# Editing a minibinder against a Mor transcription activator family protein

The starting design was a 67-residue helical minibinder, modelled with its first helix, third helix and a loop against a Mor transcription activator family protein from Candidatus Accumulibacter.

Target: MLPRFEDLDPETSNLVESFLPASALEMVRLIGLQAALLLIEHFGGTEVHFIREKETCFPRDFLALAKVIGTEKAAILAREYPEADRMYVPRCLKAMNALRNREIMALADKMIREKSRWKVYIDLARQYGTSTRTIQGILNGKGKRA

Starting binder: SKEDEELIDLLLELDEYVEGDEYSEEALKVAERIAKIMSPDGAFDDLLERVKKRIEEVKKKIAEQKQ

Folding the sequences together gives this model.
């Protein structure tokens, strides 16, 4: 698997941030863009619960969060969302689709040098868990739909 | 990171001791190791306070067992 979101260029980073809602931009401010995107990818559309149960030393979802973004960044979020609060993680579909589409386009440009276009569609569809129609739409539309 | 992986493992182990109501020297060692890892980084201040409270609770229970 490719490293997730580690080497985004400034133009891609600016585009993605332009699609993020205010709550996601606050996450970017707190833990950085890469960690925020990992958070959105793994937890998007759900709530992270920072309730500190009396029987434990740490918030309920702390370990699940730490496994994705690391213990330090998880601790930063837990501190900023006091006891009993829930942190809703937005799906950010426009931003995440834009990232995925750019990644697909870049991979396709490399793959077409070695394979037929149809084999490229099949391989990318399998890699991204989608249909060849979706891949074809992305590549022929050059990512215009988020 | 290696230290981050160690901390996650220790937190899982501490949770098992807490769930099992275990007040042992082994539980104390785990909690003290967690506190040592957390103490230099202010991001952990809230969590560290809770770990320190657990350490004192375990010490109290061990001392009571010796009476």
């Amino acid at each position: 698997m490719l490293p997730r979101f580690e080497d985004l260029d400034p133009e891609t980073s600016n585009l993605v941030e332009s699609f993020l809602p205010a709550s996601a931009l606050e996450m970017v401010r707190l833990i950085g863009l890469q960690a925020a995107l990992l958070l959105i990818e793994h937890f998007g559309g759900t709530e992270v619960h920072f309730i500190r149960e009396k029987e434990t030393c740490f918030p309920r979802d702390f370990l699940a969060l730490a496994k994705v973004i690391g213990t330090e960044k998880a601790a930063i979020l837990a501190r900023e969302y006091p006891e009993a609060d829930r942190m809703y993680v937005p799906r950010c579909l426009k931003a995440m689709n834009a990232l995925r589409n750019r990644e697909i386009m870049a991979l396709a440009d490399k793959m077409i040098r070695e394979k037929s276009r149809w084999k490229v569609y099949i391989d990318l569809a399998r890699q991204y868990g989608t249909s060849t129609r979706t891949i074809q739409g992305i590549l022929n539309g050059k990512g215009k739909r988020a | 990171s290696k230290e981050d992986e160690e901390l996650i493992d220790l937190l899982l182990e501490l949770d098992e001791y807490v769930e099992g109501d275990e007040y042992s020297e082994e539980a104390l060692k785990v909690a003290e190791r967690i506190a040592k890892i957390m103490s230099p980084d202010g991001a952990f201040d809230d969590l560290l306070e809770r770990v320190k409270k657990r350490i004192e609770e375990v010490k109290k229970k061990i001392a009571e067992q010796k009476q």

Binder Ile8, Leu11 and Leu47 covered a patch including target Phe58, Phe62, Leu63 and Ala66, while binder Phe44 lay against target Thr71, Glu72 and Ala75. All structures and binding effects here were computed, and none was tested experimentally. Each trial applied its edits to the running best binder, initially this design.

## Trial 1: aspartate 4 to histidine, leucine 14 to alanine

Asp4 hydrogen-bonded to target Thr71, and Leu14 grazed target Cys57. Introducing these edits sharply lowered predicted affinity. The variant could not be placed reliably; losing Asp4's bonds or Leu14's bulk may have been responsible.

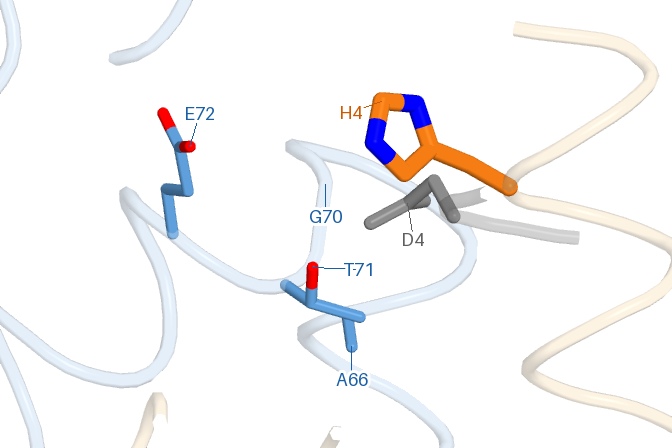
Aspartate 4 to histidine, with the old side chain gray, the new one orange, and target residues, including Gly70 and Thr71, blue. The close-ups each come from a single predicted structure, whose polar contacts are dashed; the description keeps to bonds found in a majority of the models.

## Trial 2: leucine 11 to serine, aspartate 46 to arginine, leucine 47 and arginine 50 to asparagine

Both leucines touched target Phe58 and Phe62, while Asp46 and Arg50 met target Arg52. In a word, the prediction was worse, and by a lot. No convincing complex emerged, plausibly because small polar side chains cover aromatic rings poorly.

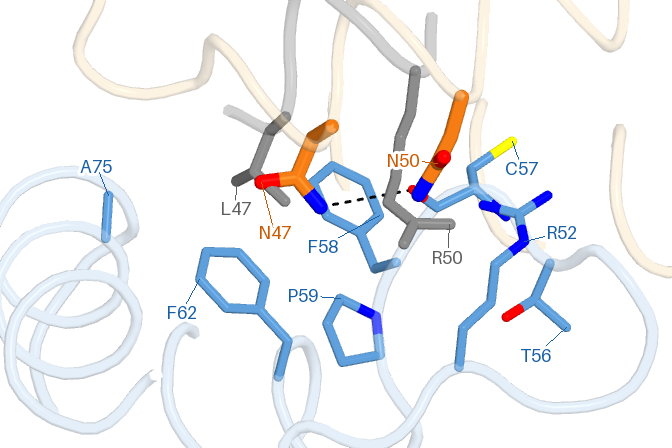
Leucine 47 and arginine 50 to asparagine, near target Arg52, Phe58 and Phe62.

## Trial 3: arginine 54 to phenylalanine

Arg54 rested on target Cys57. The computed binding outlook was negative. Phenylalanine only brushed target Thr56, suggesting that the rigid ring could not match arginine's flexible reach.

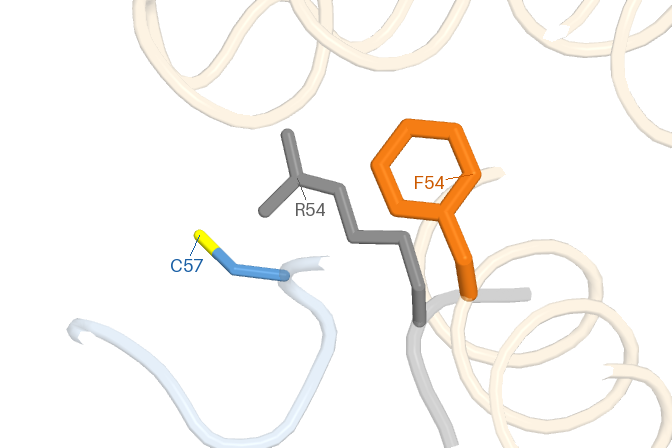
Arginine 54 to phenylalanine, beside target Cys57.

## Trial 4: leucine 7 to phenylalanine, valine 18 to aspartate

Leu7 touched target Thr71, and Val18 touched target Glu55. Predicted binding went steeply downward. The placement was uncertain, though repulsion between Asp18 and that glutamate, or crowding by Phe7, could have contributed.

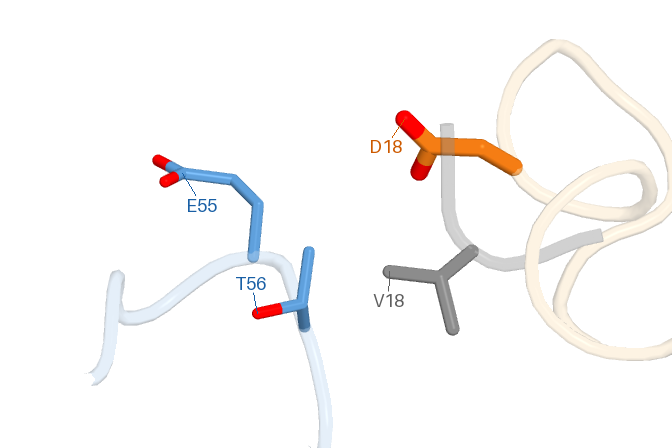
Valine 18 to aspartate, overlaid on the earlier pose near target Glu55 and Thr56.

## Trial 5: leucine 7 to phenylalanine, leucine 12 to valine, aspartate 15 to glutamate, valine 18 to isoleucine

The old residues touched target Thr71, Leu63, Phe58 and Glu55, respectively. Predicted affinity was compromised. Glu15 gained a hydrogen bond to the backbone of target Cys57, but the shorter Val12 hardly reached target Leu63, possibly offsetting that gain.

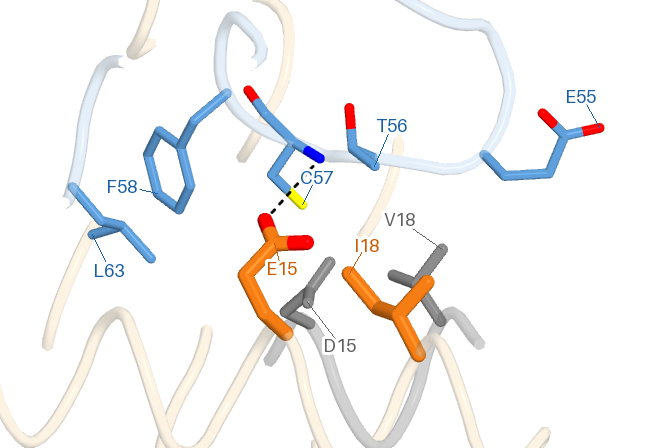
Aspartate 15 to glutamate and valine 18 to isoleucine, near target Cys57 and Phe58.

## Trial 6: alanine 43 to arginine

Ala43 lightly touched target Glu72, Ala75, Ile76 and Arg79. Introducing arginine lowered predicted affinity. It formed a salt bridge with target Glu72, but binder Asp41 and Phe44 lost contact with that residue, so the bridge may have cost more packing than it was worth.

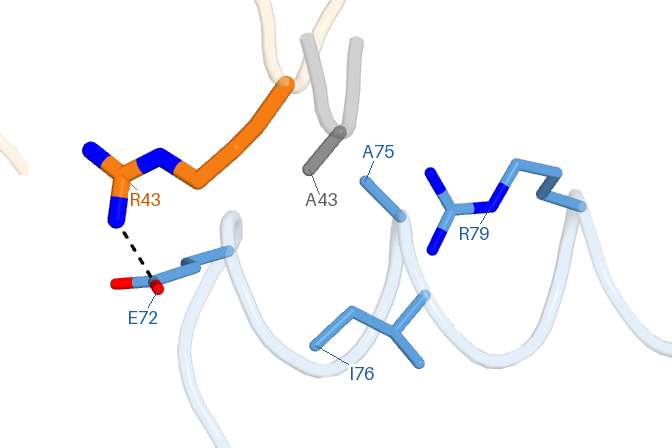
Alanine 43 to arginine, near target Glu72 and Arg79.

## Trial 7: leucine 11 to methionine, aspartate 15 to asparagine

Leu11 sat against target Phe58, Phe62 and Leu63, and Asp15 against Phe58. In a word, the prediction was better, and this became the running best.

The binder shifted. Met11 kept leucine's partners, while Asn15 added contact with target Cys57 and a hydrogen bond to the backbone of target Phe58. A neutral amide, able to donate hydrogen bonds, may suit this greasy edge better than a charge, although neither edit was tried alone.

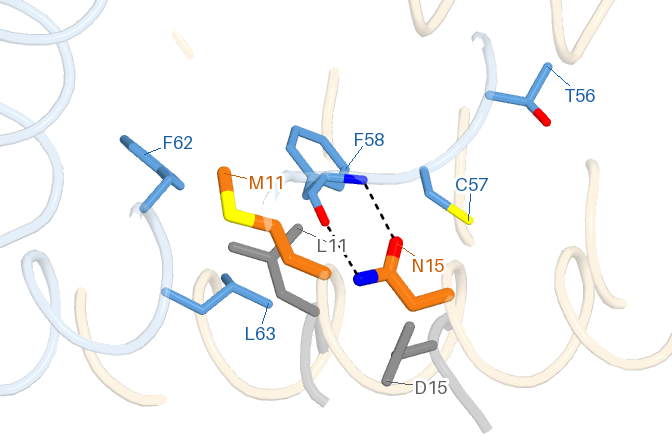
Leucine 11 to methionine and aspartate 15 to asparagine, near target Phe58, Phe62 and Leu63.

## Trial 8: leucine 7 to phenylalanine, glutamate 19 to serine

Leu7 touched target Thr71; Glu19 paired with target Arg60 but lay near target Glu53. The computed binding outlook was strongly negative. With no dependable model of the complex, the bulkier ring and the removed salt bridge were both suspects.

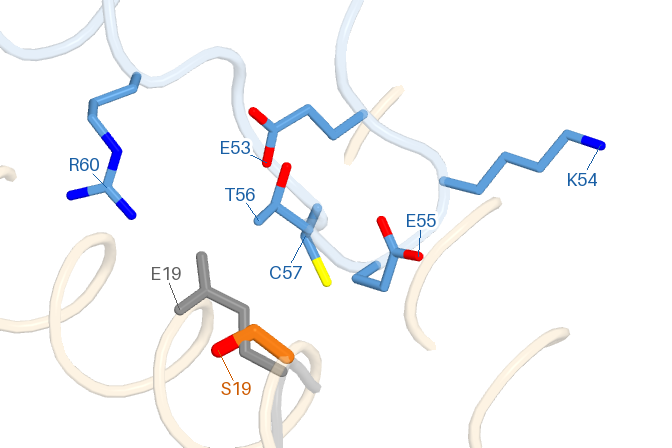
Glutamate 19 to serine, near target Glu53 and Arg60.

## Trial 9: isoleucine 8 to threonine, valine 18 to alanine, tyrosine 23 to leucine, aspartate 41 to isoleucine

Ile8 covered target Ala66, Lys67 and Thr71, and Val18 met target Lys54, Thr56 and Cys57. Tyr23 hydrogen-bonded to target Thr56, and Asp41 grazed target Arg79. Predicted binding moved downward. Ile41 gained contacts, but Thr8 and Ala18 covered less surface and Leu23 lacked the hydrogen bond, losses that probably weighed more.

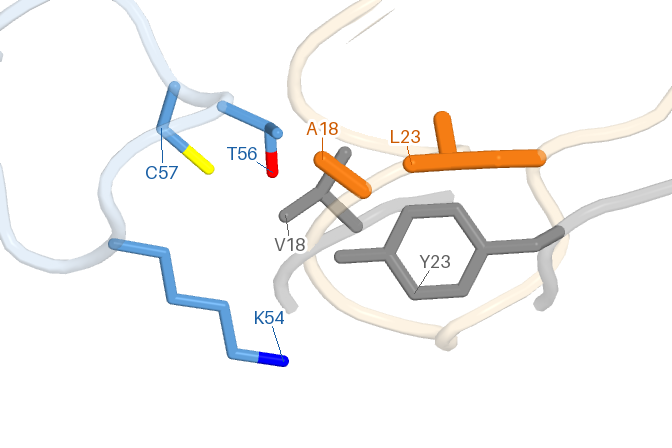
Valine 18 to alanine and tyrosine 23 to leucine, near target Lys54 and Thr56.

## Trial 10: isoleucine 8 to methionine, methionine 11 to leucine, phenylalanine 44 to tyrosine, arginine 50 to histidine

Ile8 and Met11 covered the hydrophobic patch, Phe44 now lay around target Phe58 and Pro59, and Arg50 paired with target Glu55. Predicted affinity was essentially unaltered, and the edits were dropped. In a shifted pose, Tyr44 hydrogen-bonded to target Thr71 and Glu72, and His50 to target Arg52. Binder Asn15 and Val18 lost their hydrogen bonds, perhaps evening the trade.

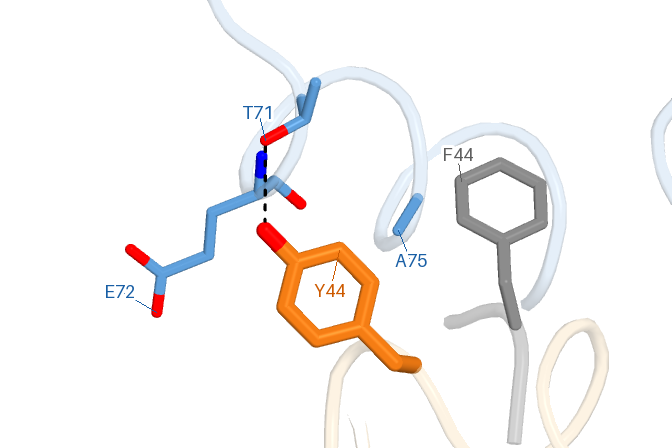
Phenylalanine 44 to tyrosine near target Thr71 and Glu72, with the old binder overlaid on the new pose.

## Trial 11: leucine 14 to alanine, glutamate 19 to aspartate

Leu14 skimmed target Phe58, and Glu19 paired with target Arg60. Introducing these shorter residues greatly lowered predicted affinity. No reliable placement was found. Aspartate may have fallen short of the arginine, or Leu14 may have supported the binder's fold.

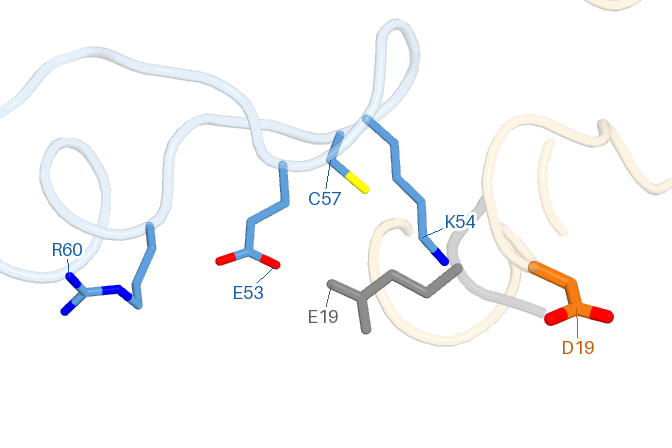
Glutamate 19 to aspartate, near target Glu53 and Arg60.

## Trial 12: valine 18 to methionine, alanine 43 to valine, leucine 47 to histidine, arginine 50 to leucine

Val18, Leu47 and Arg50 lined the target's Arg52 to Phe58 stretch, while Ala43 made only glancing contacts. In short, the prediction was much worse. Val43 reached target Thr71 and Leu50 target Phe58, but Met18 nearly lost contact and His47 kept only Phe58. Poorer coverage of that stretch was a plausible cause.

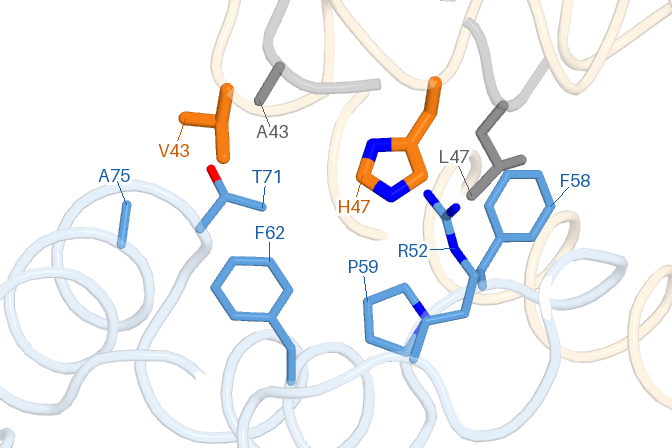
Leucine 47 to histidine and alanine 43 to valine near target Phe58 and Thr71, with the old binder overlaid on the new pose.

## Trial 13: leucine 7 to phenylalanine, isoleucine 8 to glutamate, leucine 12 to valine, phenylalanine 44 to serine

The helix residues covered target Leu63, Ala66, Lys67 and Thr71, and Phe44's partners included target Phe58 and Phe62. The computed binding outlook was very poor. The model gave no trustworthy complex, probably because so much nonpolar surface had been removed.

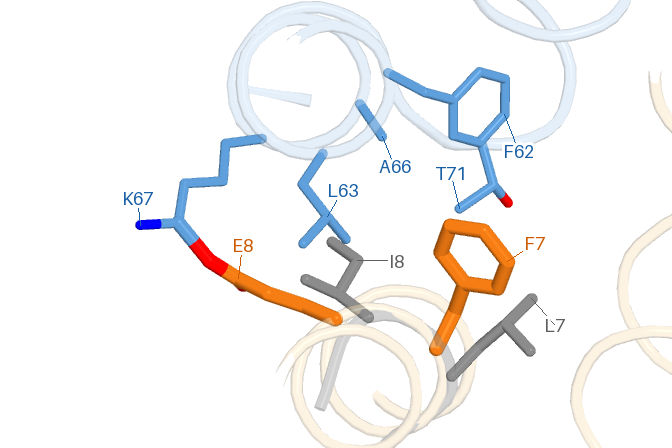
Isoleucine 8 to glutamate and leucine 7 to phenylalanine, near target Ala66 and Thr71.

## Trial 14: aspartate 41 to serine

Asp41 only just reached target Arg79. Predicted binding moved upward, making this the running best. The binder shifted, and Ser41 hydrogen-bonded to target Glu72. Aspartate had sat near that like charge in the starting pose, so a neutral hydroxyl likely made the approach easier.

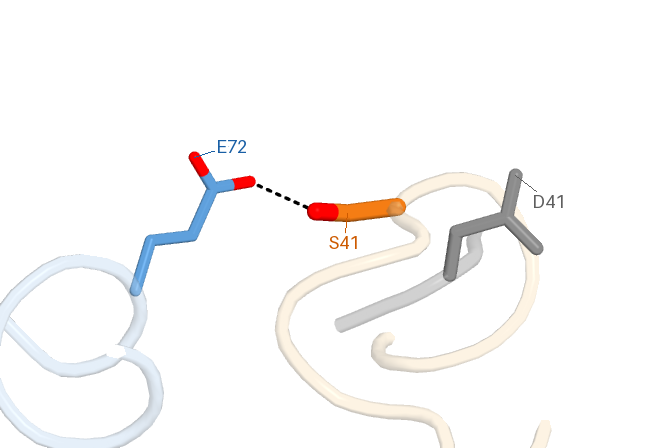
Aspartate 41 to serine beside target Glu72, with the old binder overlaid on the new pose.

## Trial 15: leucine 7 to phenylalanine, leucine 12 to histidine, alanine 43 to methionine, phenylalanine 44 to valine

Leu7 and Phe44 touched target Thr71, Leu12 touched target Leu63, and Ala43 met target Glu72 and Arg79. Predicted affinity was severely compromised. No clear pose remained to explain why, though crowding at 43 and lost packing at 12 and 44 were candidates.

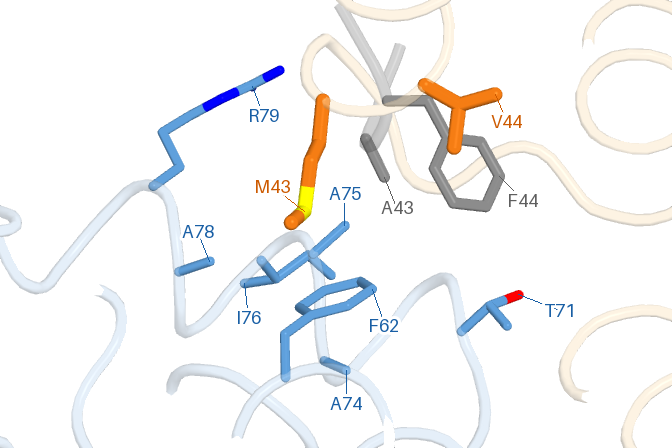
Alanine 43 to methionine and phenylalanine 44 to valine, overlaid on the earlier pose near target Thr71, Ala75 and Arg79.

## Trial 16: glutamate 19 to serine, methionine 38 to leucine, leucine 47 to tyrosine, arginine 50 to leucine

Glu19 met target Glu55 and Thr56, and Met38 and Leu47 touched target Phe58. Arg50 paired with target Glu83 but sat against positively charged target Arg52. In a word, the prediction was better, and all these edits entered the running best.

Tyr47 spanned target Phe58, Pro59, Phe62 and Ala78, and Leu50 lay against target Arg52, Thr56, Cys57 and Phe58. Ser19 and Leu38 made little contact. Broader packing and less repulsion probably helped, but the edits' shares could not be separated.

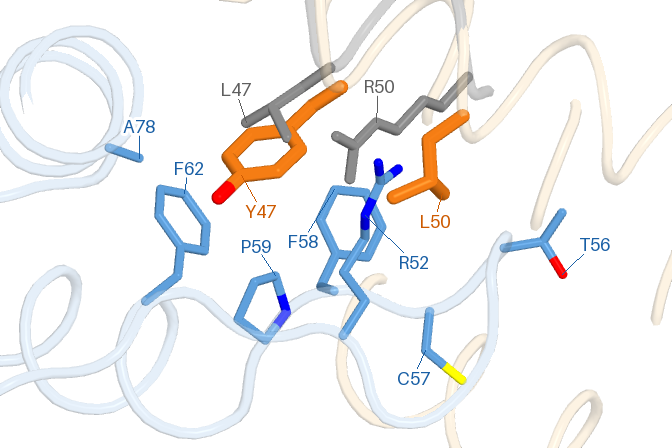
Arginine 50 to leucine and leucine 47 to tyrosine, near target Arg52, Phe58 and Phe62.

## Trial 17: leucine 14 to phenylalanine, leucine 38 to valine

Leu14 rested on target Phe58, which Leu38 merely brushed. The computed binding outlook was neutral, so the running best stayed. Phe14 kept the contact and Val38 had no consistent partner, suggesting little was gained or lost.

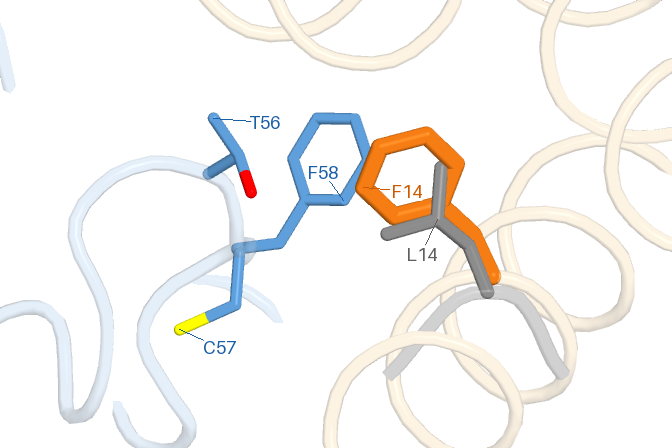
Leucine 14 to phenylalanine, near target Cys57 and Phe58.

## Trial 18: glycine 42 to proline

Gly42's backbone hydrogen-bonded to target Arg79. Predicted binding showed no real movement, and the edit was not kept. Proline preserved the bond, presumably because its backbone carbonyl served equally well.

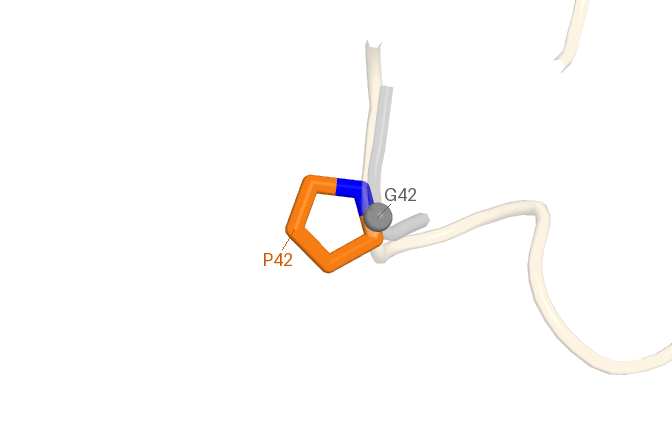
Glycine 42 to proline, with no target residue close enough to draw.

## The overall best design

The design from trial 16 was best, with much better predicted binding than the start. It carried Met11, Asn15, Ser19, Leu38, Ser41, Tyr47 and Leu50.

Final binder: SKEDEELIDLMLELNEYVSGDEYSEEALKVAERIAKILSPSGAFDDYLELVKKRIEEVKKKIAEQKQ

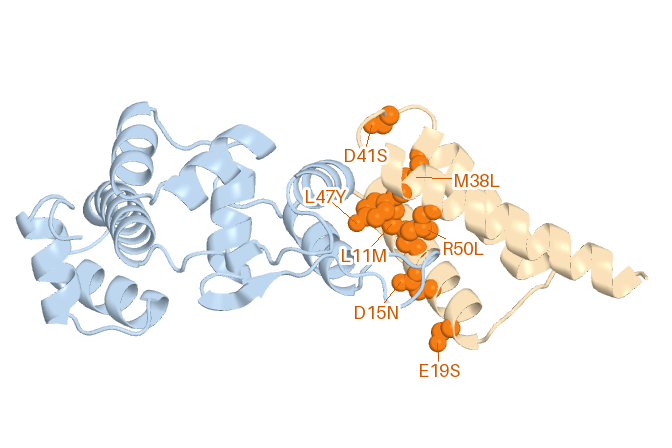
The final complex, with the target pale blue, the binder pale orange and the changed side chains as orange spheres.

## What this target wants from a binder

The predictions favored broad hydrophobic coverage of target Phe58, Phe62 and their surroundings: methionine or leucine at binder position 11, tyrosine at 47 together with leucine at 50, and substantial nonpolar side chains at 8, 12 and 14. An aromatic ring at 44 covered target Thr71 to Ala75.

Around that core, they favored hydrogen bonds: Asp4 to target Thr71, Asn15 to the backbone of target Phe58, Ser41 to target Glu72, and the backbone at 42 and 43 to target Arg79.

They disfavored arginine at 43 and phenylalanine at 54, each tried alone. Designs with phenylalanine at 7 or alanine at 14 always lost, though other edits shared the blame. More broadly, the models argued against small polar residues in the hydrophobic core and against like charges facing target Glu72 or Arg52.